Client: The target is an ABM domain-containing protein from Mycoplasmopsis synoviae, possibly a single domain of it: MIFIKATLYKVASEKIKGFIDYLYVFVKKSQMQELNLSFEYAITKKDQEVVSVLLVQRWTNKQAYEAFVTKEEFKKEFFTLKSFAKETSLVFEVTTAK

The starting antibody Fv, numbered sequentially along each chain: VH: QVQLVQSGAEVKKPGASVKVSCKASGYAFLYRAIHWVRQAPGQGLEYMGWIEPREGKTNYAQKFQGRVTMTRDTSISTVYMEVRRLRSDDTAVYYCATGKQILGVWGQGTLVTVSS VL: DIVMTQSPSSLSASVGDRVTITCRASQNIYAFVHWYQHEPGKAPKLLIYAASILRGGVTSRFSGSGSGTDFTLTISTLQPEDFATYYCLQSDGEPFTFGGGTKVDIK

Modelled complex:
Amino acid sequence: MIFIKATLYKVASEKIKGFIDYLYVFVKKSQMQELNLSFEYAITKKDQEVVSVLLVQRWTNKQAYEAFVTKEEFKKEFFTLKSFAKETSLVFEVTTAK
Amino acid sequence: QVQLVQSGAEVKKPGASVKVSCKASGYAFLYRAIHWVRQAPGQGLEYMGWIEPREGKTNYAQKFQGRVTMTRDTSISTVYMEVRRLRSDDTAVYYCATGKQILGVWGQGTLVTVSS
Amino acid sequence: DIVMTQSPSSLSASVGDRVTITCRASQNIYAFVHWYQHEPGKAPKLLIYAASILRGGVTSRFSGSGSGTDFTLTISTLQPEDFATYYCLQSDGEPFTFGGGTKVDIK
């Protein structure tokens, strides 16, 4: 049914402002995709050296997500997000039960 | 197929209220705000505000604050927009539209005529 | 409120012409402008969103450009079905605000 993906970005504290500024625009553009149900981020942990940012996205189905990430424009944007971070990790991805 | 179907045209006298319904189908109703936009005769489109169905949270453009109330009934995937203390310059076609930011799907419009 | 200044307010053009419509925002709105086509008696139709992204199913004669404060809608080869009123809408700040509209009439 609904596809949900959570990704954690660990970003150096000196780069966090640039990362959030970029993410603001990226999140709003992603929310405009017709089959996107939600696309949100939150700072989940902050210490002197590293800030952790959780990105959670919900799509009508997995096919909608796959179509989104294969668009050239959005492939480049995900690459850019990853390049900001010291570490990028998948927290989970699931399809909700029927 | 995402669809918004609005209630029929209304004729009202000044000082009355009108309540327009907008029934949604074909998408996850709780995940998208419903926006309201109107167009008076000879005028451009005018943004009124939004309601998000999950919690019923609303946001109204300043011009409409205090006169407009938006509500929803999640059991029938319907939102309502009420304008109180109607004036002749509230005569317009009222549209509902859905989308997080980009009003992608619109209802057919509801003509509200305010005349004495 | 963010003011969207749309120009021209009206224009006359022939089938086949290239048409350009502009919107200027009173402040930086990044790329959060959307373009709608509105025919009398019909609901508005989304053409372009996020300044430059063509909505699926919309003819590629329509294109959009710009960022920051200055935005443009272009119709490359005007067709009979394109005679309508066009609006920009900004969605960066609340409330969302429309431009004043551009009526495109047949010459």
């Amino acid at each position: 049914m609904i596809f949900i993906k959570a990704t954690l970005y660990k970003v150096a504290s000196e780069k966090i402002k640039g990362f959030i500024d970029y993410l603001y625009v990226f999140v709003k553009k992603s929310q405009m995709q017709e089959l996107n149900l939600s696309f949100e981020y939150a700072i989940t942990k902050k210490d002197q050296e590293v800030v952790s940012v959780l990105l959670v996205q919900r799509w009508t189905n997995k096919q909608a997500y796959e179509a989104f990430v294969t668009k050239e424009e959005f492939k480049k944007e995900f690459f850019t997000l990853k390049s900001f971070a010291k570490e990028t990790s998948l927290v989970f991805e699931v399809t909700t039960a029927k | 197929q995402v669809q918004l179907v609005q209630s029929g045209a209304e004729v009202k006298k000044p000082g009355a209220s009108v309540k327009v319904s907008c029934k949604a189908s074909g998408y996850a109703f709780l995940y998208r705000a419903i926006h309201w936009v109107r167009q008076a005769p000879g005028q451009g489109l005018e943004y009124m505000g939004w309601i998000e169905p999950r919690e019923g949270k609303t946001n109204y453009a300043q011009k409409f604050q205090g006169r407009v109330t938006m509500t929803r009934d999640t059991s029938i995937s319907t939102v309502y927009m009420e304008v109180r203390r109607l004036r002749s310059d509230d005569t317009a076609v009222y549209y509902c539209a859905t989308g997080k930011q980009i009003l992608g799907v619109w209802g057919q419009g509801t003509l509200v005529t305010v005349s004495s | 409120d963010i003011v969207m200044t749309q120009s021209p307010s009206s224009l006359s053009a022939s089938v086949g012409d290239r048409v350009t419509i502009t919107c200027r925002a009173s402040q930086n709105i990044y790329a959060f402008v959307h373009w709608y086509q509105h025919e009398p008696g019909k609901a508005p139709k989304l053409l372009i969103y996020a300044a430059s992204i063509l909505r699926g199913g919309v003819t590629s004669r329509f294109s959009g450009s710009g960022s920051g404060t200055d935005f443009t809608l272009t119709i490359s080869t005007l067709q009979p079905e394109d005679f309508a009123t066009y609006y920009c809408l900004q969605s960066d700040g609340e409330p969302f605000t429309f431009g004043g509209g551009t009526k495109v009439d047949i010459k």

Consultant: None of these binders has been made or tested, so all structures and binding effects are predictions.

Client: What does heavy Gln101→Phe + light Ile53→Lys + light Asp92→Asn do?

Consultant: Predicted affinity decreases, and the complex cannot be modelled reliably. In the parent, heavy Gln101 in CDR-H3 hydrogen-bonds to target Gln31, light Ile53 rests against target Glu73, and light Asp92 forms a salt bridge with target Lys28. Phenylalanine cannot make that hydrogen bond and asparagine lacks the charge, so either loss may contribute.

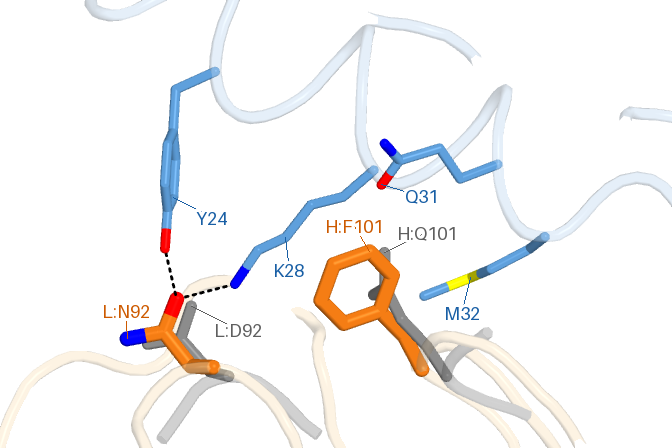
Heavy Gln101→Phe and light Asp92→Asn near target Tyr24, Lys28, Gln31 and Met32, with old side chains gray, new ones orange and target residues blue. Only one of the repeated predictions is pictured each time, with dashes for its possible hydrogen bonds; the text follows the consensus of the predictions, so the two can differ.

Client: And heavy Ile102→Tyr + light Tyr49→Leu + light Ser91→Arg?

Consultant: The predicted loss is large, with no dependable pose. Heavy Ile102 and light framework Tyr49 normally flank target Met32, while light Ser91 makes a backbone hydrogen bond to target Lys28. Reshaping the methionine's surroundings and bringing an arginine near a lysine could both be costly.

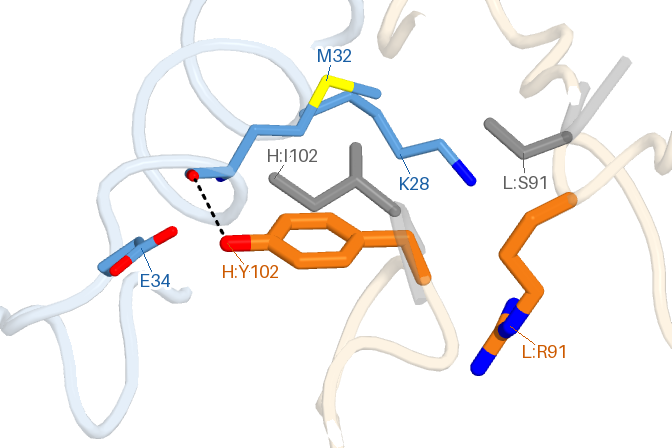
Heavy Ile102→Tyr and light Ser91→Arg with target Lys28, Met32 and Glu34.

Client: How about heavy Tyr31→His + light Phe32→Trp?

Consultant: It scores below the parent. The tryptophan in CDR-L1 keeps the contacts with target Val25, Lys28 and Met32 and adds Lys29. The histidine in CDR-H1 retains target Leu37 but loses Ile2, and heavy Gln101 gives up its hydrogen bond to target Gln31. A larger ring reaches more of the target, but may disturb its neighbours.

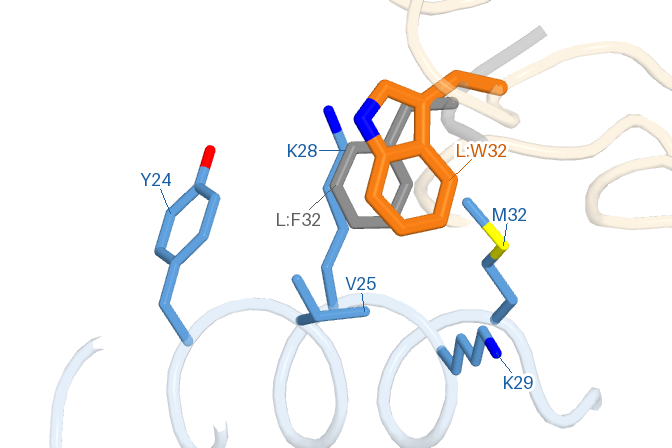
Light Phe32→Trp among target Tyr24, Val25, Lys28, Lys29 and Met32.

Client: What follows from light Tyr30→Met + light Tyr49→Trp + light Asp92→Ser?

Consultant: Predicted binding is much weaker, and the antibody's placement becomes uncertain. The variant removes the ring lying against target Tyr24 and Val25, the hydroxyl available to target Gln33, and the charge paired with target Lys28. Their separate costs are unknown.

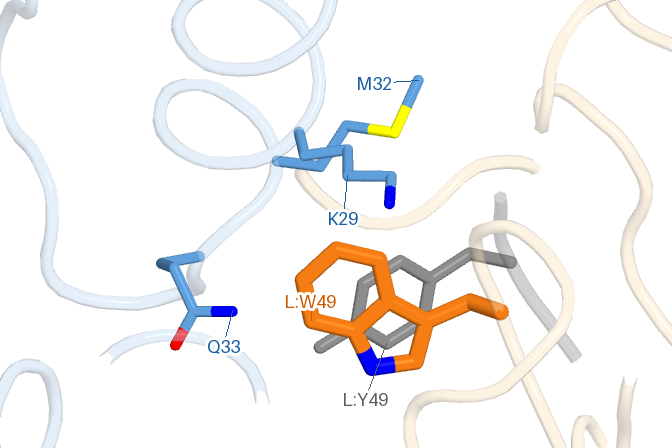
Light Tyr49→Trp beside target Lys29, Met32 and Gln33.

Client: Heavy Ile102→Leu + light Phe32→Tyr + light Ser91→Gly?

Consultant: The predicted effect is negative. The pose shifts, heavy Leu102 and light Tyr32 both lose target Met32, and light Gly91 makes no lasting contact. Heavy Lys100 picks up the methionine and new backbone hydrogen bonds, apparently too little to compensate.

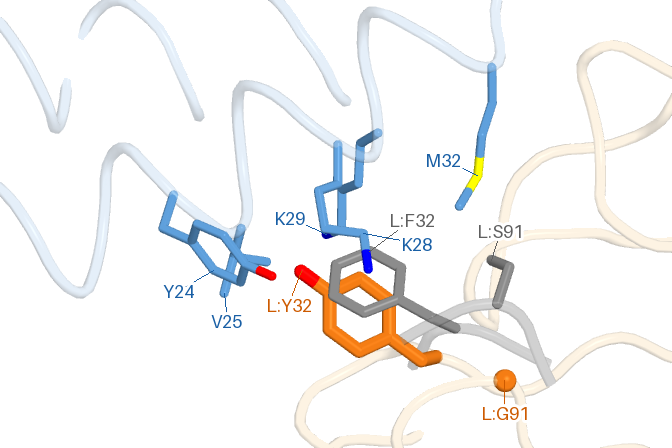
Light Phe32→Tyr and light Ser91→Gly with target Tyr24, Val25, Lys28, Lys29 and Met32.

Client: What about light Phe32→Leu + light Ile53→Leu?

Consultant: Predicted affinity increases, and this becomes the parent. Light Leu32 trades target Val25 and Met32 for Tyr24 while keeping Lys28. Light Leu53 in CDR-L2 stays against target Glu73, and light Ala50 now meets target Lys29. The leucines may fit the helical surface better, but two backbone hydrogen bonds to target Lys28 disappear, so the contacts do not fully explain the gain.

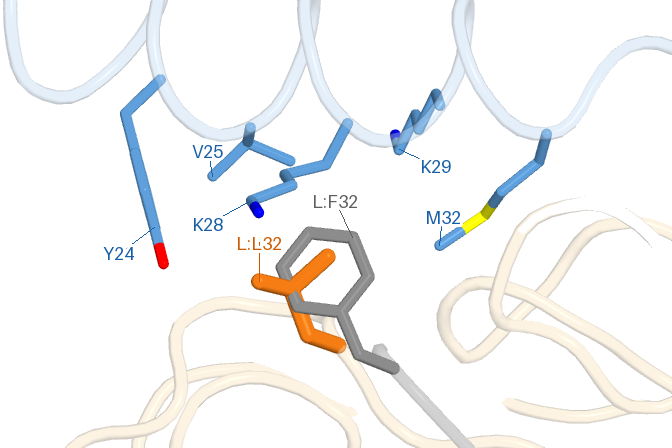
Light Phe32→Leu against target Tyr24, Val25, Lys28, Lys29 and Met32.

Client: And heavy Ala33→Lys + light Ser52→Asn?

Consultant: This variant scores above the parent and replaces it. Neither original residue holds a steady target contact; nor does the new lysine, and the asparagine only grazes target Lys29. The benefit may be indirect, since in CDR-H3 heavy Lys100 gains packing against target Glu34, and heavy Gln101 against target Gln31 and Met32.

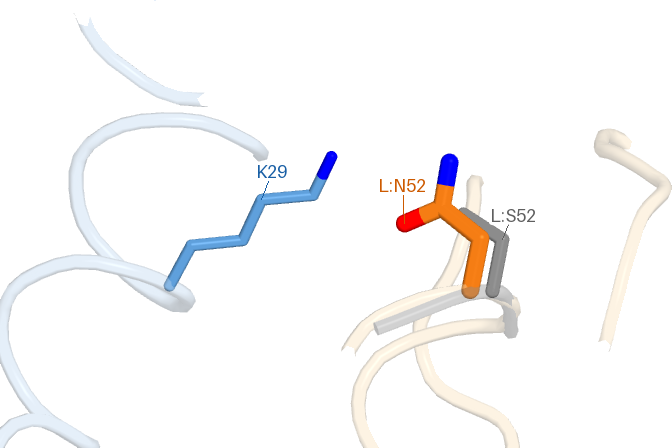
Light Ser52→Asn next to target Lys29.

Client: How does heavy Lys100→Thr + light Asp92→Glu fare?

Consultant: It gives a predicted loss. The lysine spans target Met32 and Glu34 and hydrogen-bonds to the backbone of target Asn36, whereas the shorter threonine reaches only Met32. Light Glu92 keeps the hydrogen bond to target Tyr24 and adds packing there. However, heavy Gln101 slips off target Gln31 and light Leu32 off target Tyr24, which may outweigh that.

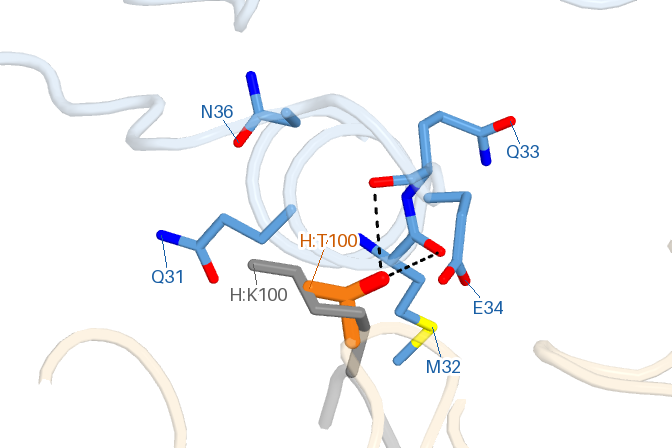
Heavy Lys100→Thr with target Gln31, Met32, Gln33, Glu34 and Asn36.

Client: Heavy Arg32→Gly + heavy Lys100→Tyr + light Ala50→Tyr?

Consultant: Predicted affinity decreases sharply, leaving no trustworthy pose. Two positive charges beside target Glu34 vanish, including the arginine's salt bridge. A bulky ring also replaces the small alanine against target Lys29, where room may be limited.

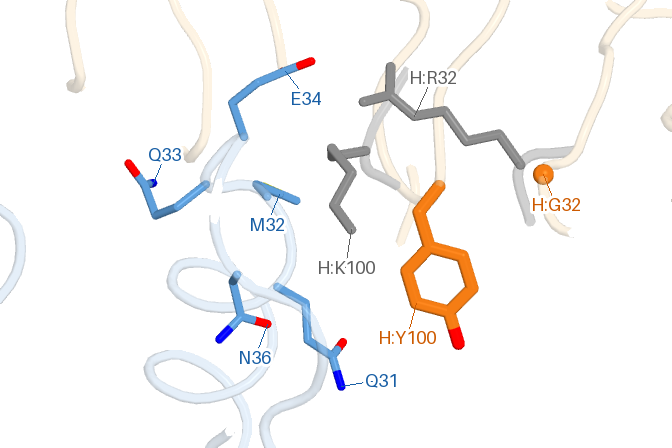
Heavy Lys100→Tyr and heavy Arg32→Gly, overlaid on the parent's pose, with target Gln31, Met32, Gln33, Glu34 and Asn36.

Client: What happens with heavy Arg32→Pro + light Leu32→Ile + light Asp92→Glu?

Consultant: Predicted binding is weaker. Light Glu92 forms a salt bridge with target Lys28, and light Ile32 exchanges target Tyr24 for Met32. But the proline makes no stable contact, so the salt bridge to target Glu34 goes, and heavy Lys100 leaves that glutamate too. Abandoning it is a plausible cause.

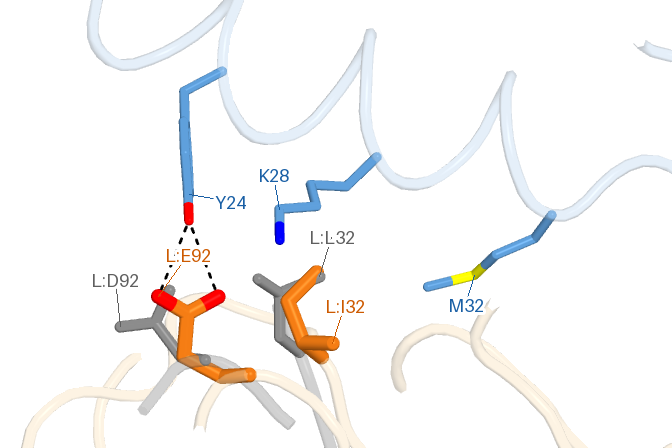
Light Leu32→Ile and light Asp92→Glu near target Tyr24, Lys28 and Met32.

Client: And light Tyr30→Gly + light Tyr49→Lys + light Ser91→Asp?

Consultant: It scores far below the parent, and no convincing complex emerges. Glycine removes the ring covering target Asp21, Tyr24 and Val25. The other two mutations put charges at positions bordering target Met32, whose nonpolar side chain probably suits them poorly.

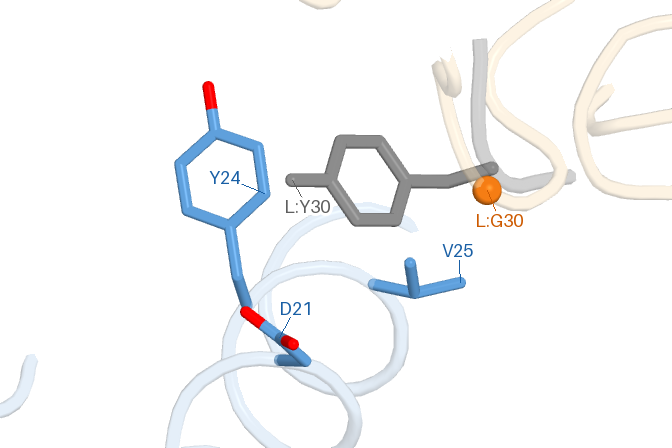
Light Tyr30→Gly with target Asp21, Tyr24 and Val25.

Client: What of light Ala50→Pro + light Leu53→Ser?

Consultant: The predicted effect is strongly negative. Proline keeps the alanine's contact with target Lys29. In this parent, though, light Leu53 lies across target Lys29, Glu73 and Phe74, and serine merely brushes Glu73. Heavy Gln101 and Ile102 also lose target Met32, suggesting that a change in CDR-L2 can loosen the centre of the interface.

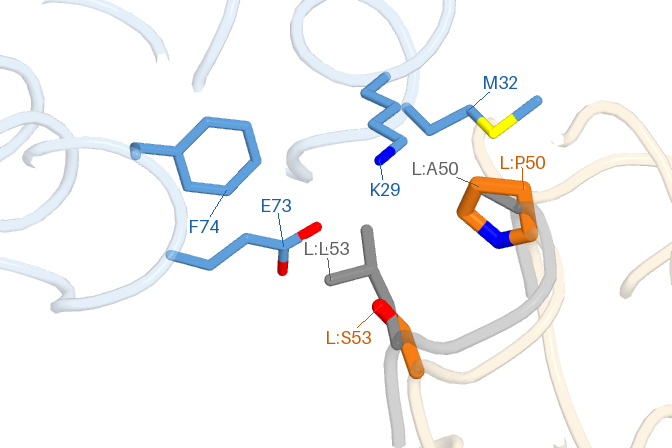
Light Leu53→Ser and light Ala50→Pro with target Lys29, Met32, Glu73 and Phe74.

Client: And light Ala50→Asp + light Leu53→Phe?

Consultant: There is a large predicted loss, without a reliable pose to inspect. Aspartate might seem a natural partner for target Lys29, but the alanine's contact is nonpolar, and burying a charge is costly. Phenylalanine may also be too bulky for the leucine's place by target Glu73 and Phe74.

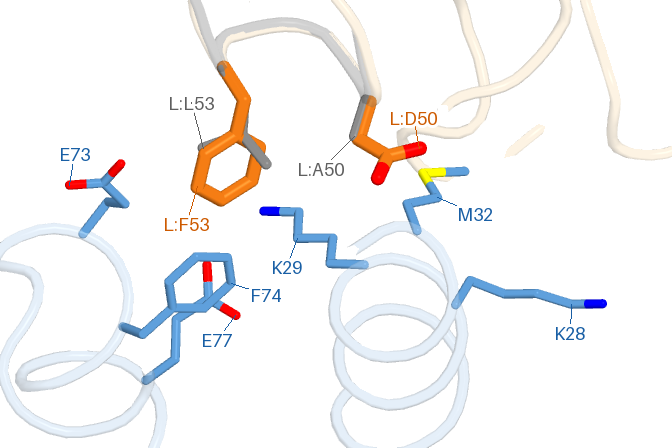
Light Leu53→Phe and light Ala50→Asp, superimposed on the parent's pose, with target Lys28, Lys29, Met32, Glu73, Phe74 and Glu77.

Client: What does heavy Lys100→Thr + heavy Gln101→Asn + light Asp92→Glu give?

Consultant: A predicted gain, and all three mutations carry forward. Where glutamine only packed against target Gln31 and Met32, heavy Asn101 hydrogen-bonds to Gln31 and the Lys28 backbone, and packs against Lys28 and Met32. Heavy Thr100 settles on target Gln31, and light Glu92 holds target Tyr24. Heavy Arg32 swaps its salt bridge with target Glu34 for a backbone hydrogen bond, while heavy Val2 and Tyr31 gain packing.

The threonine and glutamate without the asparagine scored below the same parent, so the asparagine makes the difference in this combination. Its shorter amide probably lines up better with the target helix.

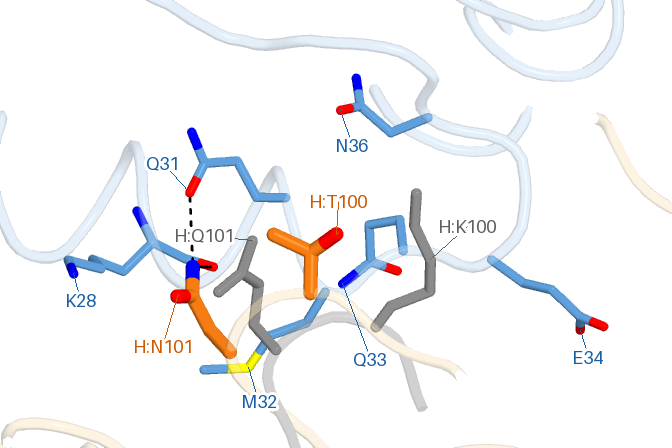
Heavy Gln101→Asn and heavy Lys100→Thr with target Lys28, Gln31, Met32, Gln33, Glu34 and Asn36.

Client: How about heavy Tyr31→Phe + heavy Asn101→Ser?

Consultant: Predicted binding is far weaker. Lacking the hydroxyl, heavy Phe31 loses the hydrogen bond to target Arg58 and hardly reaches it or Leu37. Heavy Ser101 bonds to the backbone of target Met32 but gives up Lys28 and Gln31. Both mutations remove well-placed polar groups, and either could account for the drop.

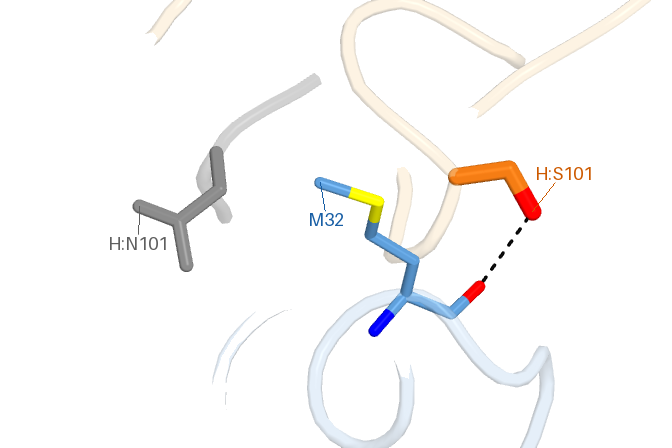
Heavy Asn101→Ser beside target Met32, with the parent overlaid on the variant's pose.

Client: Which design is best overall?

Consultant: The one carrying heavy Ala33→Lys + Lys100→Thr + Gln101→Asn and light Phe32→Leu + Ser52→Asn + Ile53→Leu + Asp92→Glu. It scores far above the start, with a confidently modelled interface.

Its sequence is: VH: QVQLVQSGAEVKKPGASVKVSCKASGYAFLYRKIHWVRQAPGQGLEYMGWIEPREGKTNYAQKFQGRVTMTRDTSISTVYMEVRRLRSDDTAVYYCATGTNILGVWGQGTLVTVSS VL: DIVMTQSPSSLSASVGDRVTITCRASQNIYALVHWYQHEPGKAPKLLIYAANLLRGGVTSRFSGSGSGTDFTLTISTLQPEDFATYYCLQSEGEPFTFGGGTKVDIK

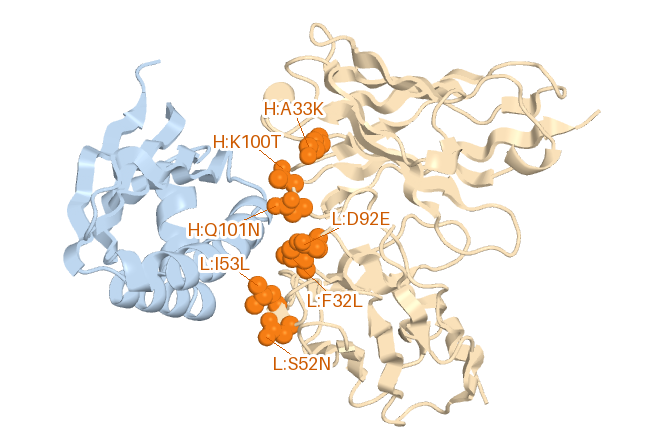
The final complex, with the target pale blue, the antibody pale orange and side chains that differ from the start as orange spheres.

Client: So what does this target want from a binder?

Consultant: The predictions favor a close fit along the target helix from Tyr24 to Met32. Target Met32 is surrounded by heavy Ile102 and light His34, Tyr49 and Ala50, while the short amide of heavy Asn101, alongside Thr100, bonds to target Lys28 and Gln31. Along the same helix, they favor an aromatic ring at light 30, leucine at light 32 and an acidic hydrogen-bond partner for target Tyr24 at light 92.

At the edges, they favor leucine at light 53 against target Glu73, arginine at heavy 32 by target Glu34, and tyrosine at heavy 31 against target Leu37 and Arg58.

They disfavor new charges or bulk at light 49, 50 and 91, larger rings at light 32, and loss of the amide at heavy 101. Those mutations all come in combinations, so each individual warning remains an inference.